# Fitting an antibody Fv to a DUF493 domain

How can an antibody grip a surface with so many small side chains? This site, on a DUF493 domain-containing protein from Lentisphaerota, combined helices rich in alanine and glycine with exposed backbone, a polar loop and scattered acidic groups. The chemical problem was to cover its nonpolar parts without leaving buried polar groups unpaired.

Target sequence: MVHQPHNEQQLQFPLLWHGRLLTVAPGDDVAAAVEGIYGGMQLADGVIKRGRSSSGGKYQSWELHAQLPDRATMLALFAALEAIPGVKMLL

Starting Fv: VH: EVKLVESGGGLGQPGGSLRLSCATSGFNFSFFALNWARQPPGKALEWLGFIETIFLGDTTEYSASVKGRFTISRDNSQGILYLQMNTLRAEDSATYYCARLQYGSFKYWGQGTSVTVSS VL: DVLMTQTPLSLPVSLGDQASISCRFSQSLLNSRRNKPFEWYLQKSGQSPKLLIYKASLRASGVPDRFSGSGSGTDFTLKISRVEAEDLGVYYCFQGLRKTFTFGGGTKLEIK

Predicted complex (target, then binder):
Amino acid sequence: MVHQPHNEQQLQFPLLWHGRLLTVAPGDDVAAAVEGIYGGMQLADGVIKRGRSSSGGKYQSWELHAQLPDRATMLALFAALEAIPGVKMLL
Amino acid sequence: EVKLVESGGGLGQPGGSLRLSCATSGFNFSFFALNWARQPPGKALEWLGFIETIFLGDTTEYSASVKGRFTISRDNSQGILYLQMNTLRAEDSATYYCARLQYGSFKYWGQGTSVTVSS
Amino acid sequence: DVLMTQTPLSLPVSLGDQASISCRFSQSLLNSRRNKPFEWYLQKSGQSPKLLIYKASLRASGVPDRFSGSGSGTDFTLKISRVEAEDLGVYYCFQGLRKTFTFGGGTKLEIK
């Protein structure tokens, strides 16, 4: 799911965003792709850390943090992240 | 190790053309926005334009000083960035640099290639 | 138009002096609530520029702690607490808002 809307509440910006990517393991290029996206969107405080791999080693999780200035940036970031080859879910 | 190496500089004619290349290694080339800048002898640095990461559409932007005359492109399979310079002018004489962003800053620069446009 | 003014153009010093370089904008950077897309670069003779300070105040890797950056809005300052010979060269401020990337006019730090 790219986003989780709040029908009765709106997100407040700037937003300290925490998210997770789930990718096909090992995901050797994922960190570089996210760094490129953060750079292109001028998210200089953006962070990506390797998380846990799945039992059996099929999937790799990634912990993401960024300060998002507005909704348009958030939606563009989510779309770019989901376009990375091997991404299964953005949480 | 991230490396960027410019080439293709030299003597140009007013109204003519030159193409500069920036050979790269040590990073996922198409994943990052790549930039051109220049510096005339004894003068300040000037940003010229960029080509965006493939994840944000691989689009180009240019400074007003070169828009319509210069074109940025890249060969993702070879990891080479290009600057096509058309309708050359004497004021285009400069050292030309390619540069890569890291977290929004130009951390990686090439060594530069010199262009002289005779008057 | 947003005008960017870097001062001074030339800064003669003795080794060990404190140095201060200023960069000012005619209007505030619109991103003041987020990252400050403002940077300082040093270019030594015959070399490409090197990043010193990003986000107005953060030192790049390997930059000595005698360099400090400060400022927000319209006014930004680079200070060098004790100038050393390796610090000589031309300093550039840089405004990193997309599509309006701009270098300042430069400040030559040189021996008196």

All structures and outcomes here were model predictions, and none was tested experimentally. Numbering runs sequentially along each chain. Antibody residues are labelled heavy or light, and all others belong to the target. Each variant was made from, and compared with, the best design so far, called the reference.

## The heavy-chain loops along the target helices

Variant 1 carried heavy G104→T in CDR-H3, where the glycine had only grazed target G39. My guess from the modelling was that the substitution strengthened binding, and it became the reference. The threonine lay against Q42 and A44, and heavy R100 gained a salt bridge to E35. A small branched side chain probably filled empty space, and it may also have steadied the loop.

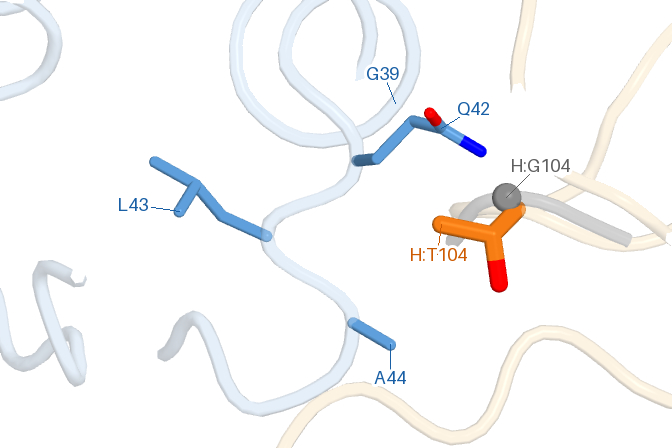
Heavy G104→T beside target G39, Q42 and A44, with the old side chain in gray, the new one in orange and target residues in blue. The close-ups each come from a single predicted structure, whose polar contacts are dashed; the text follows the consensus of the predictions, so the two can differ.

Variant 2 combined heavy F31→Y in CDR-H1 with heavy E52→Q in CDR-H2. The phenylalanine had rested on target D29, A32 and A33, while the glutamate had scarcely reached G40. In this mutant, predicted binding was enhanced, and both substitutions were carried forward.

The tyrosine kept A32 and A33, and the glutamine settled on G40 and hydrogen-bonded to its backbone. Heavy F55 gained A83 and light F101 gained Q42, although light K55 lost a salt bridge to D45 and light R98 lost hydrogen bonds to G40 and Q42. An amide can donate a hydrogen bond to a backbone carbonyl where a carboxylate cannot. That offered a plausible explanation, but neither substitution was tried alone.

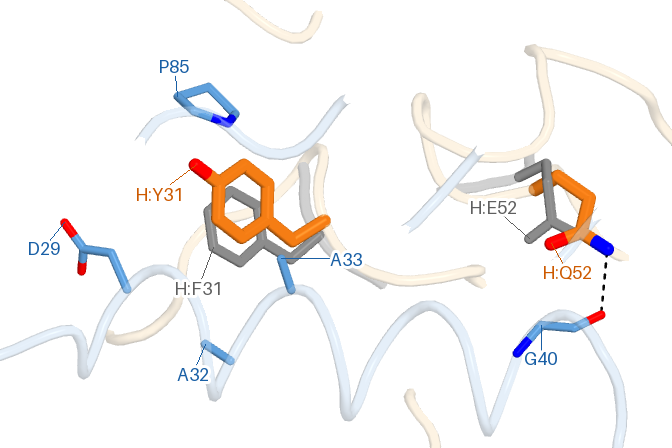
Heavy F31→Y and heavy E52→Q with target D29, A32, A33 and G40.

Variant 3 introduced heavy Y103→N in CDR-H3. The tyrosine had lain against target E35 and Y38, with a backbone hydrogen bond to E35. The model suggested that affinity stayed about where it was, so the reference was retained. The asparagine only brushed E35 and G39, and the heavy R100 salt bridge to E35 disappeared. Apparently neither the ring nor that bridge contributed much net stability.

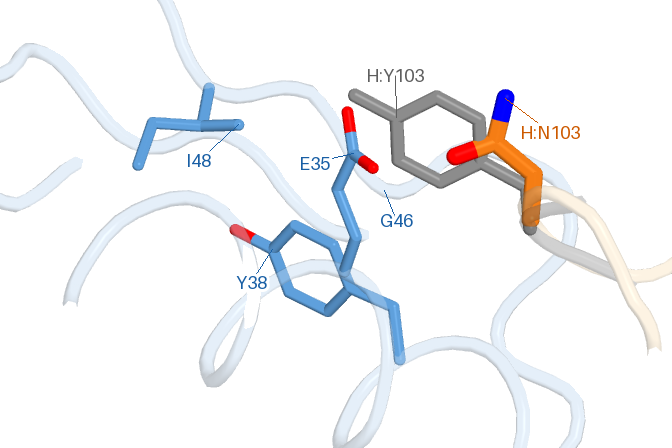
Heavy Y103→N with target E35 and Y38.

Variant 4 made heavy F55→W in CDR-H2, where the phenylalanine had occupied a nonpolar patch formed by target A33, I37, A83, I84 and P85. My reading of the prediction was that binding weakened greatly, and the variant was dropped. Tryptophan retained most of the patch but lost A83, while light K55 regained its bridge to D45. So modest a change in contacts hardly explained the penalty, though the larger indole may have fitted poorly.

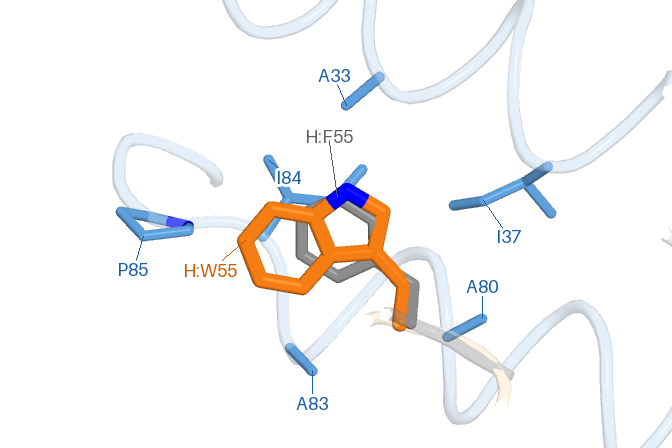
Heavy F55→W among target A33, I37, A83, I84 and P85.

## CDR-H1, CDR-L1 and the acidic residues

Variant 5 paired heavy N28→K in CDR-H1 with light P37→L in CDR-L1. The asparagine had made only glancing contact with target D29, and the proline had no persistent partner. The double mutant showed enhanced binding in the model and became the reference.

The lysine formed a salt bridge with D29. The leucine merely skimmed Q42 and A44, but nearby light K36 gained packing and a salt bridge with D45, and light R33 gained a hydrogen bond to the Q42 backbone. Charge pairing may have helped directly, while removing proline may have let CDR-L1 rearrange. Their shares could not be separated.

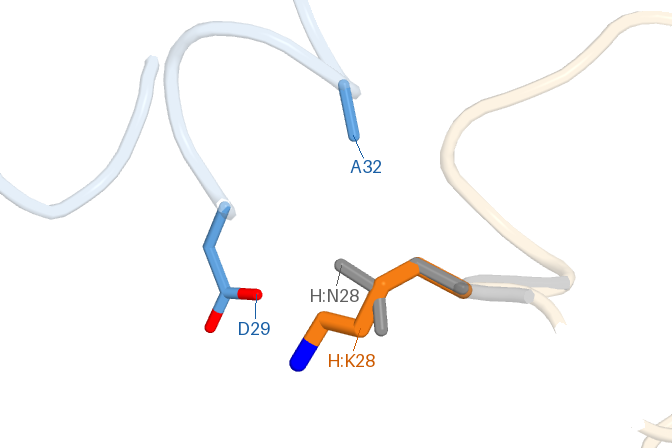
Heavy N28→K with target D29 and A32.

Variant 6 joined heavy Y103→N to light K36→N. The tyrosine had contacted target E35 and Y38, and the lysine had bridged to D45 and hydrogen-bonded to Q67. The model left affinity roughly as before, and neither substitution was kept. Both asparagines made only faint contacts, the heavy one with E35 and G39 and the light one with A44 and D45. The lost bridge may have been worth little, as is common for ion pairs competing with water.

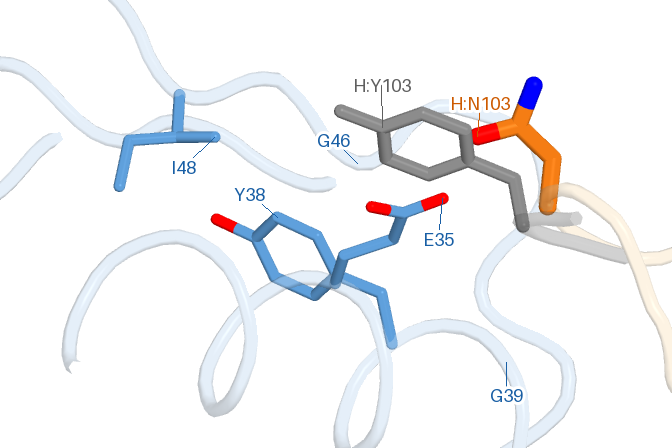
Heavy Y103→N near target E35, Y38 and G39.

Variant 7 combined heavy Y103→N with light R33→S in CDR-L1. This removed the ring lying on target E35 and Y38, along with an arginine that had touched P69 and bonded to the Q42 backbone. My guess from the calculation was that binding was essentially unchanged, and the reference stood. The asparagine again grazed E35 and G39, while the serine found no lasting contact. The arginine therefore seemed dispensable too.

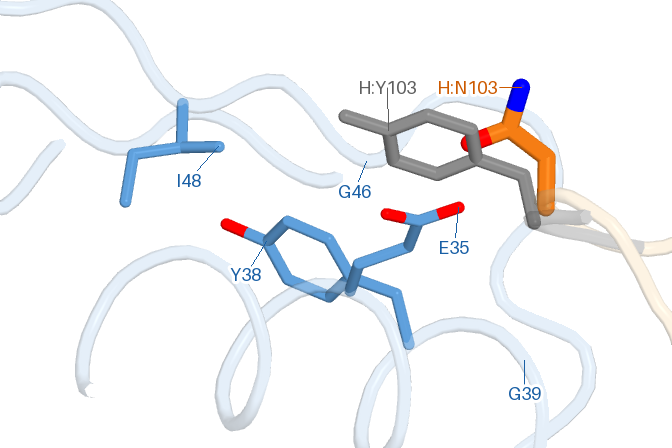
Heavy Y103→N alongside target E35, Y38, G39 and G46.

## CDR-H2, CDR-H3 and the helical surface

Variant 8 carried heavy T53→Y and heavy F55→M, both in CDR-H2. The threonine had lightly touched target G36 and I37, and the phenylalanine had covered A33, I37, A80, A83, I84 and P85. Predicted binding of this mutant was sharply diminished, and it was discarded. The model could not place the complex reliably, so there were no new contacts to interpret. Tyrosine may have crowded the helix, flexible methionine may have replaced the ring poorly, or both.

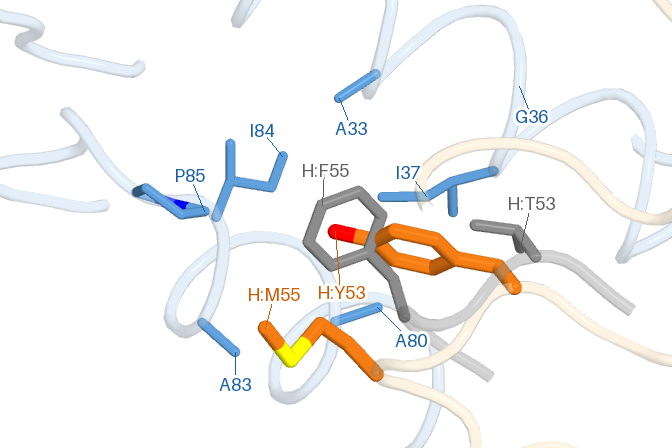
Heavy T53→Y and heavy F55→M with target A33, G36, I37, I84 and P85.

Variant 9 made heavy L101→H and heavy T104→F in CDR-H3. The leucine had sat on target G39, and the threonine on Q42 and A44. The model suggested lower affinity than before, so the reference was kept. Histidine barely reached G39, phenylalanine held only A44, and heavy R100 lost its bridge to E35. Since variant 3 had tolerated losing that bridge, poorer packing by one or both rings seemed the likelier cause.

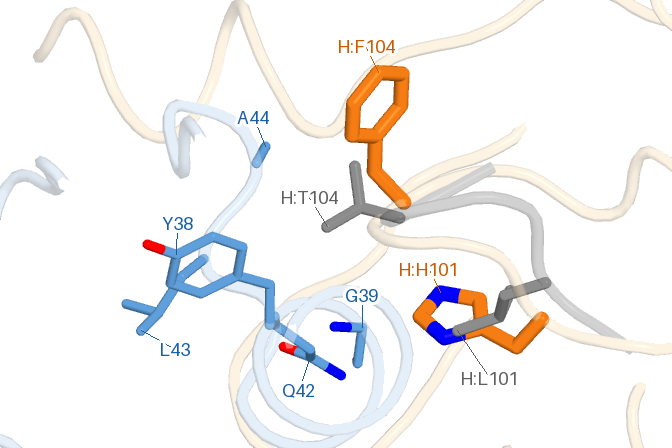
Heavy L101→H and heavy T104→F with target G39, Q42 and A44.

## The light chain around target D45 and P69

Variant 10 paired heavy Y103→N with light R33→Y. The old residues had contacted target E35 and Y38, and Q42 and P69, respectively. I took the prediction to mean that binding was little changed, and the pair was not adopted. The new tyrosine lay on Q67 and P69, the asparagine skimmed E35 and G39, and heavy F32 lost contact with A32. Arginine, serine and tyrosine all appeared acceptable at light position 33.

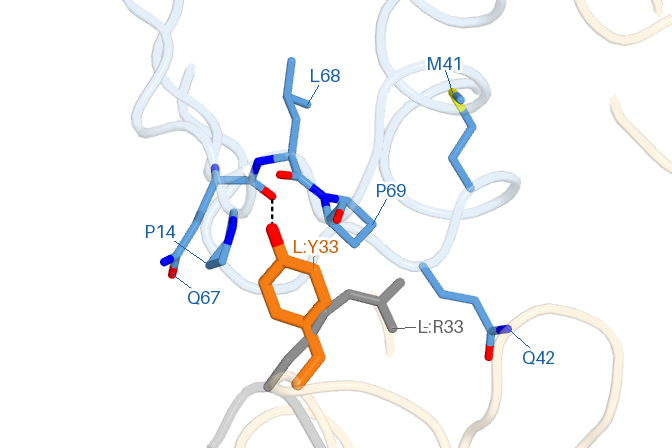
Light R33→Y with target Q42, Q67 and P69.

Variant 11 carried light K36→N alone, replacing the lysine that had engaged target D45 and Q67. The mutant's computed binding was preserved, and the reference remained. Asparagine hydrogen-bonded to D45, heavy T104 gained contact with L43, and light R33 lost its bond to Q42. As in variant 6, a positive charge seemed optional here.

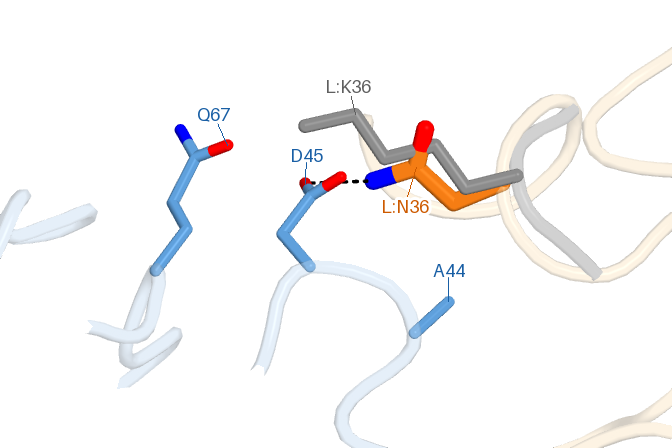
Light K36→N with target A44, D45 and Q67.

Variant 12 combined light K55→R in CDR-L2 with light R98→N in CDR-L3. In the current reference, the lysine had touched target A44 and bridged to D45, while the arginine had bridged to D70. The model put affinity about where it had been, and neither substitution went forward.

The new arginine leaned on D45 without a salt bridge. Light N98, light K99 and light T100 made backbone hydrogen bonds to Q42, while light F101 lost its packing there. These bonds may have offset the lost interactions.

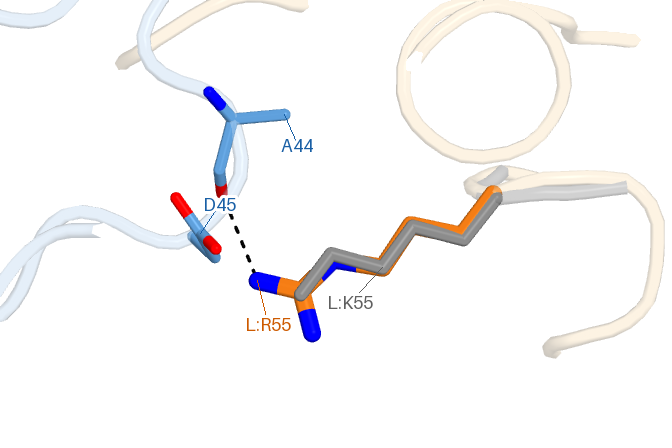
Light K55→R with target A44 and D45.

## The target surface from A32 to A44

Variant 13 introduced heavy Y31→H and heavy L101→Y. The tyrosine had covered target A32 and A33, and the leucine had covered G39. My guess, following the model, was that binding became much weaker, and the variant was set aside.

Histidine kept both alanines and added a hydrogen bond to D29, but the new tyrosine had no stable target contact. Heavy T104 lost Q42 and heavy R100 lost its bridge to E35, although light R98 gained a backbone bond to Q42. Together with variant 9, this suggested that a ring at heavy position 101 disturbed CDR-H3, though a cost from heavy H31 could not be excluded.

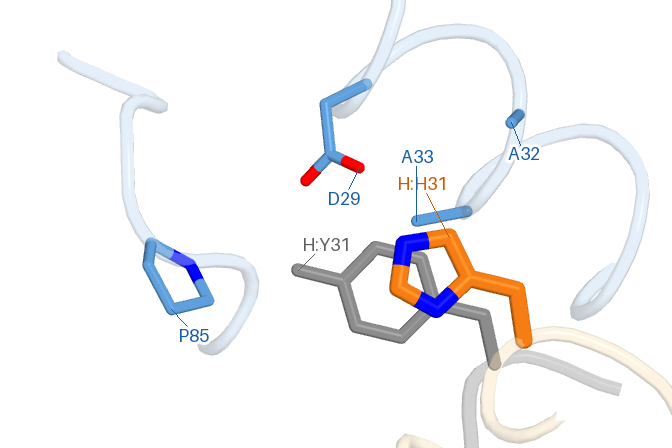
Heavy Y31→H with target D29, A32 and A33.

Variant 14 made heavy T104→V and, in CDR-L3, light F101→Y. Both old residues had pressed against target Q42, and the threonine also against A44. Modelled binding was preserved in the mutant, and the reference was unchanged. Both replacements kept the same partners. Valine resembles threonine in shape but lacks its hydroxyl, so shape probably mattered more than hydrogen bonding at heavy position 104.

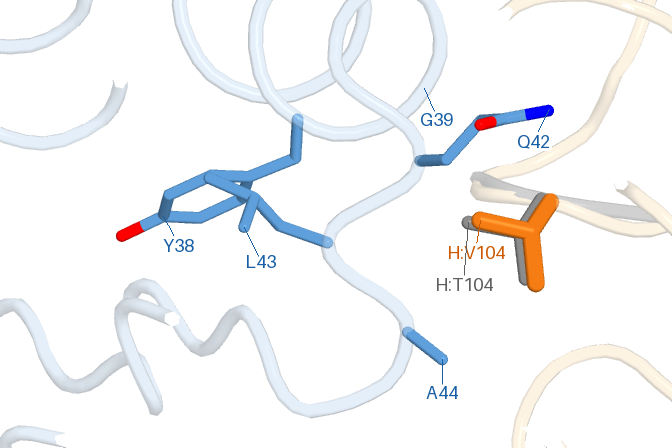
Heavy T104→V with target Q42, L43 and A44.

Variant 15 paired heavy Y103→S with light L97→N in CDR-L3. The tyrosine had rested on target E35 and Y38, whereas the leucine had hardly met Q42. The model suggested much the same affinity as before, and the reference stayed.

Serine brushed E35, G39 and A44, and asparagine remained marginal at Q42. Light R33 traded its Q42 bond for contact with Q67, and light R98 gained a backbone bond to Q42. Light K36 lost its bond to Q67, and heavy R100 its bridge to E35. These polar contacts seemed able to rearrange at little cost.

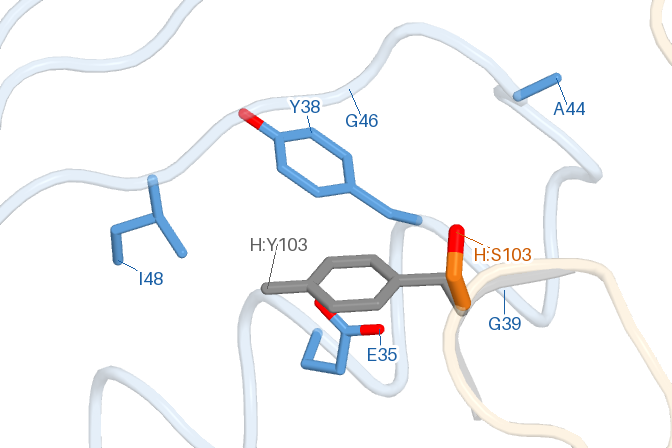
Heavy Y103→S with target E35, Y38, G39 and A44.

## The whole interface

The best design was variant 5, predicted to bind far better than the starting Fv. It carried heavy N28→K, heavy F31→Y, heavy E52→Q, heavy G104→T and light P37→L.

Final Fv: VH: EVKLVESGGGLGQPGGSLRLSCATSGFKFSYFALNWARQPPGKALEWLGFIQTIFLGDTTEYSASVKGRFTISRDNSQGILYLQMNTLRAEDSATYYCARLQYTSFKYWGQGTSVTVSS VL: DVLMTQTPLSLPVSLGDQASISCRFSQSLLNSRRNKLFEWYLQKSGQSPKLLIYKASLRASGVPDRFSGSGSGTDFTLKISRVEAEDLGVYYCFQGLRKTFTFGGGTKLEIK

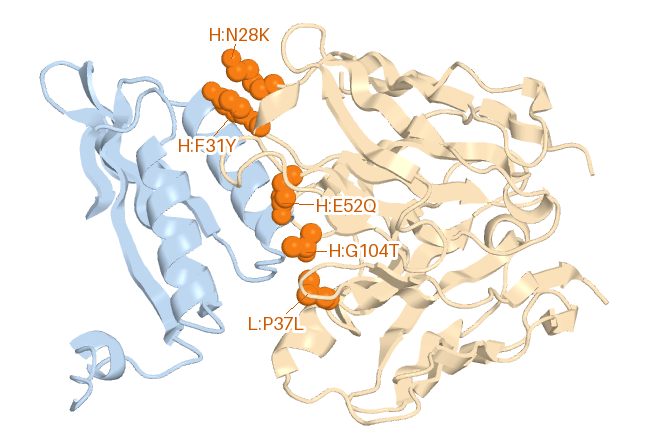
The whole final complex, with the target in pale blue, the binder in pale orange and side chains that differ from the start as orange spheres.

The predictions favored closely fitted packing, with phenylalanine at heavy 55 on the patch around target I37 and I84, leucine at heavy 101 over G39, and a small branched residue at heavy 104 against Q42 and A44. Threonine at heavy 104 was the only improvement shown in isolation. Tyrosine at heavy 31 over A32 and A33 was favored together with glutamine at heavy 52 beside the G40 backbone. Lysine at heavy 28 facing D29 was likewise favored together with leucine at light 37.

The model was tolerant at heavy 103 and at light 33, 36, 55, 97, 98 and 101, and several salt bridges appeared expendable. It disfavored tryptophan at heavy 55, as well as the paired substitutions that put rings at heavy 53, 101 or 104. Overall, it favored nonpolar side chains sized to the helical surface, a hydrogen-bond donor for the exposed backbone, and no added bulk where the fit was already close.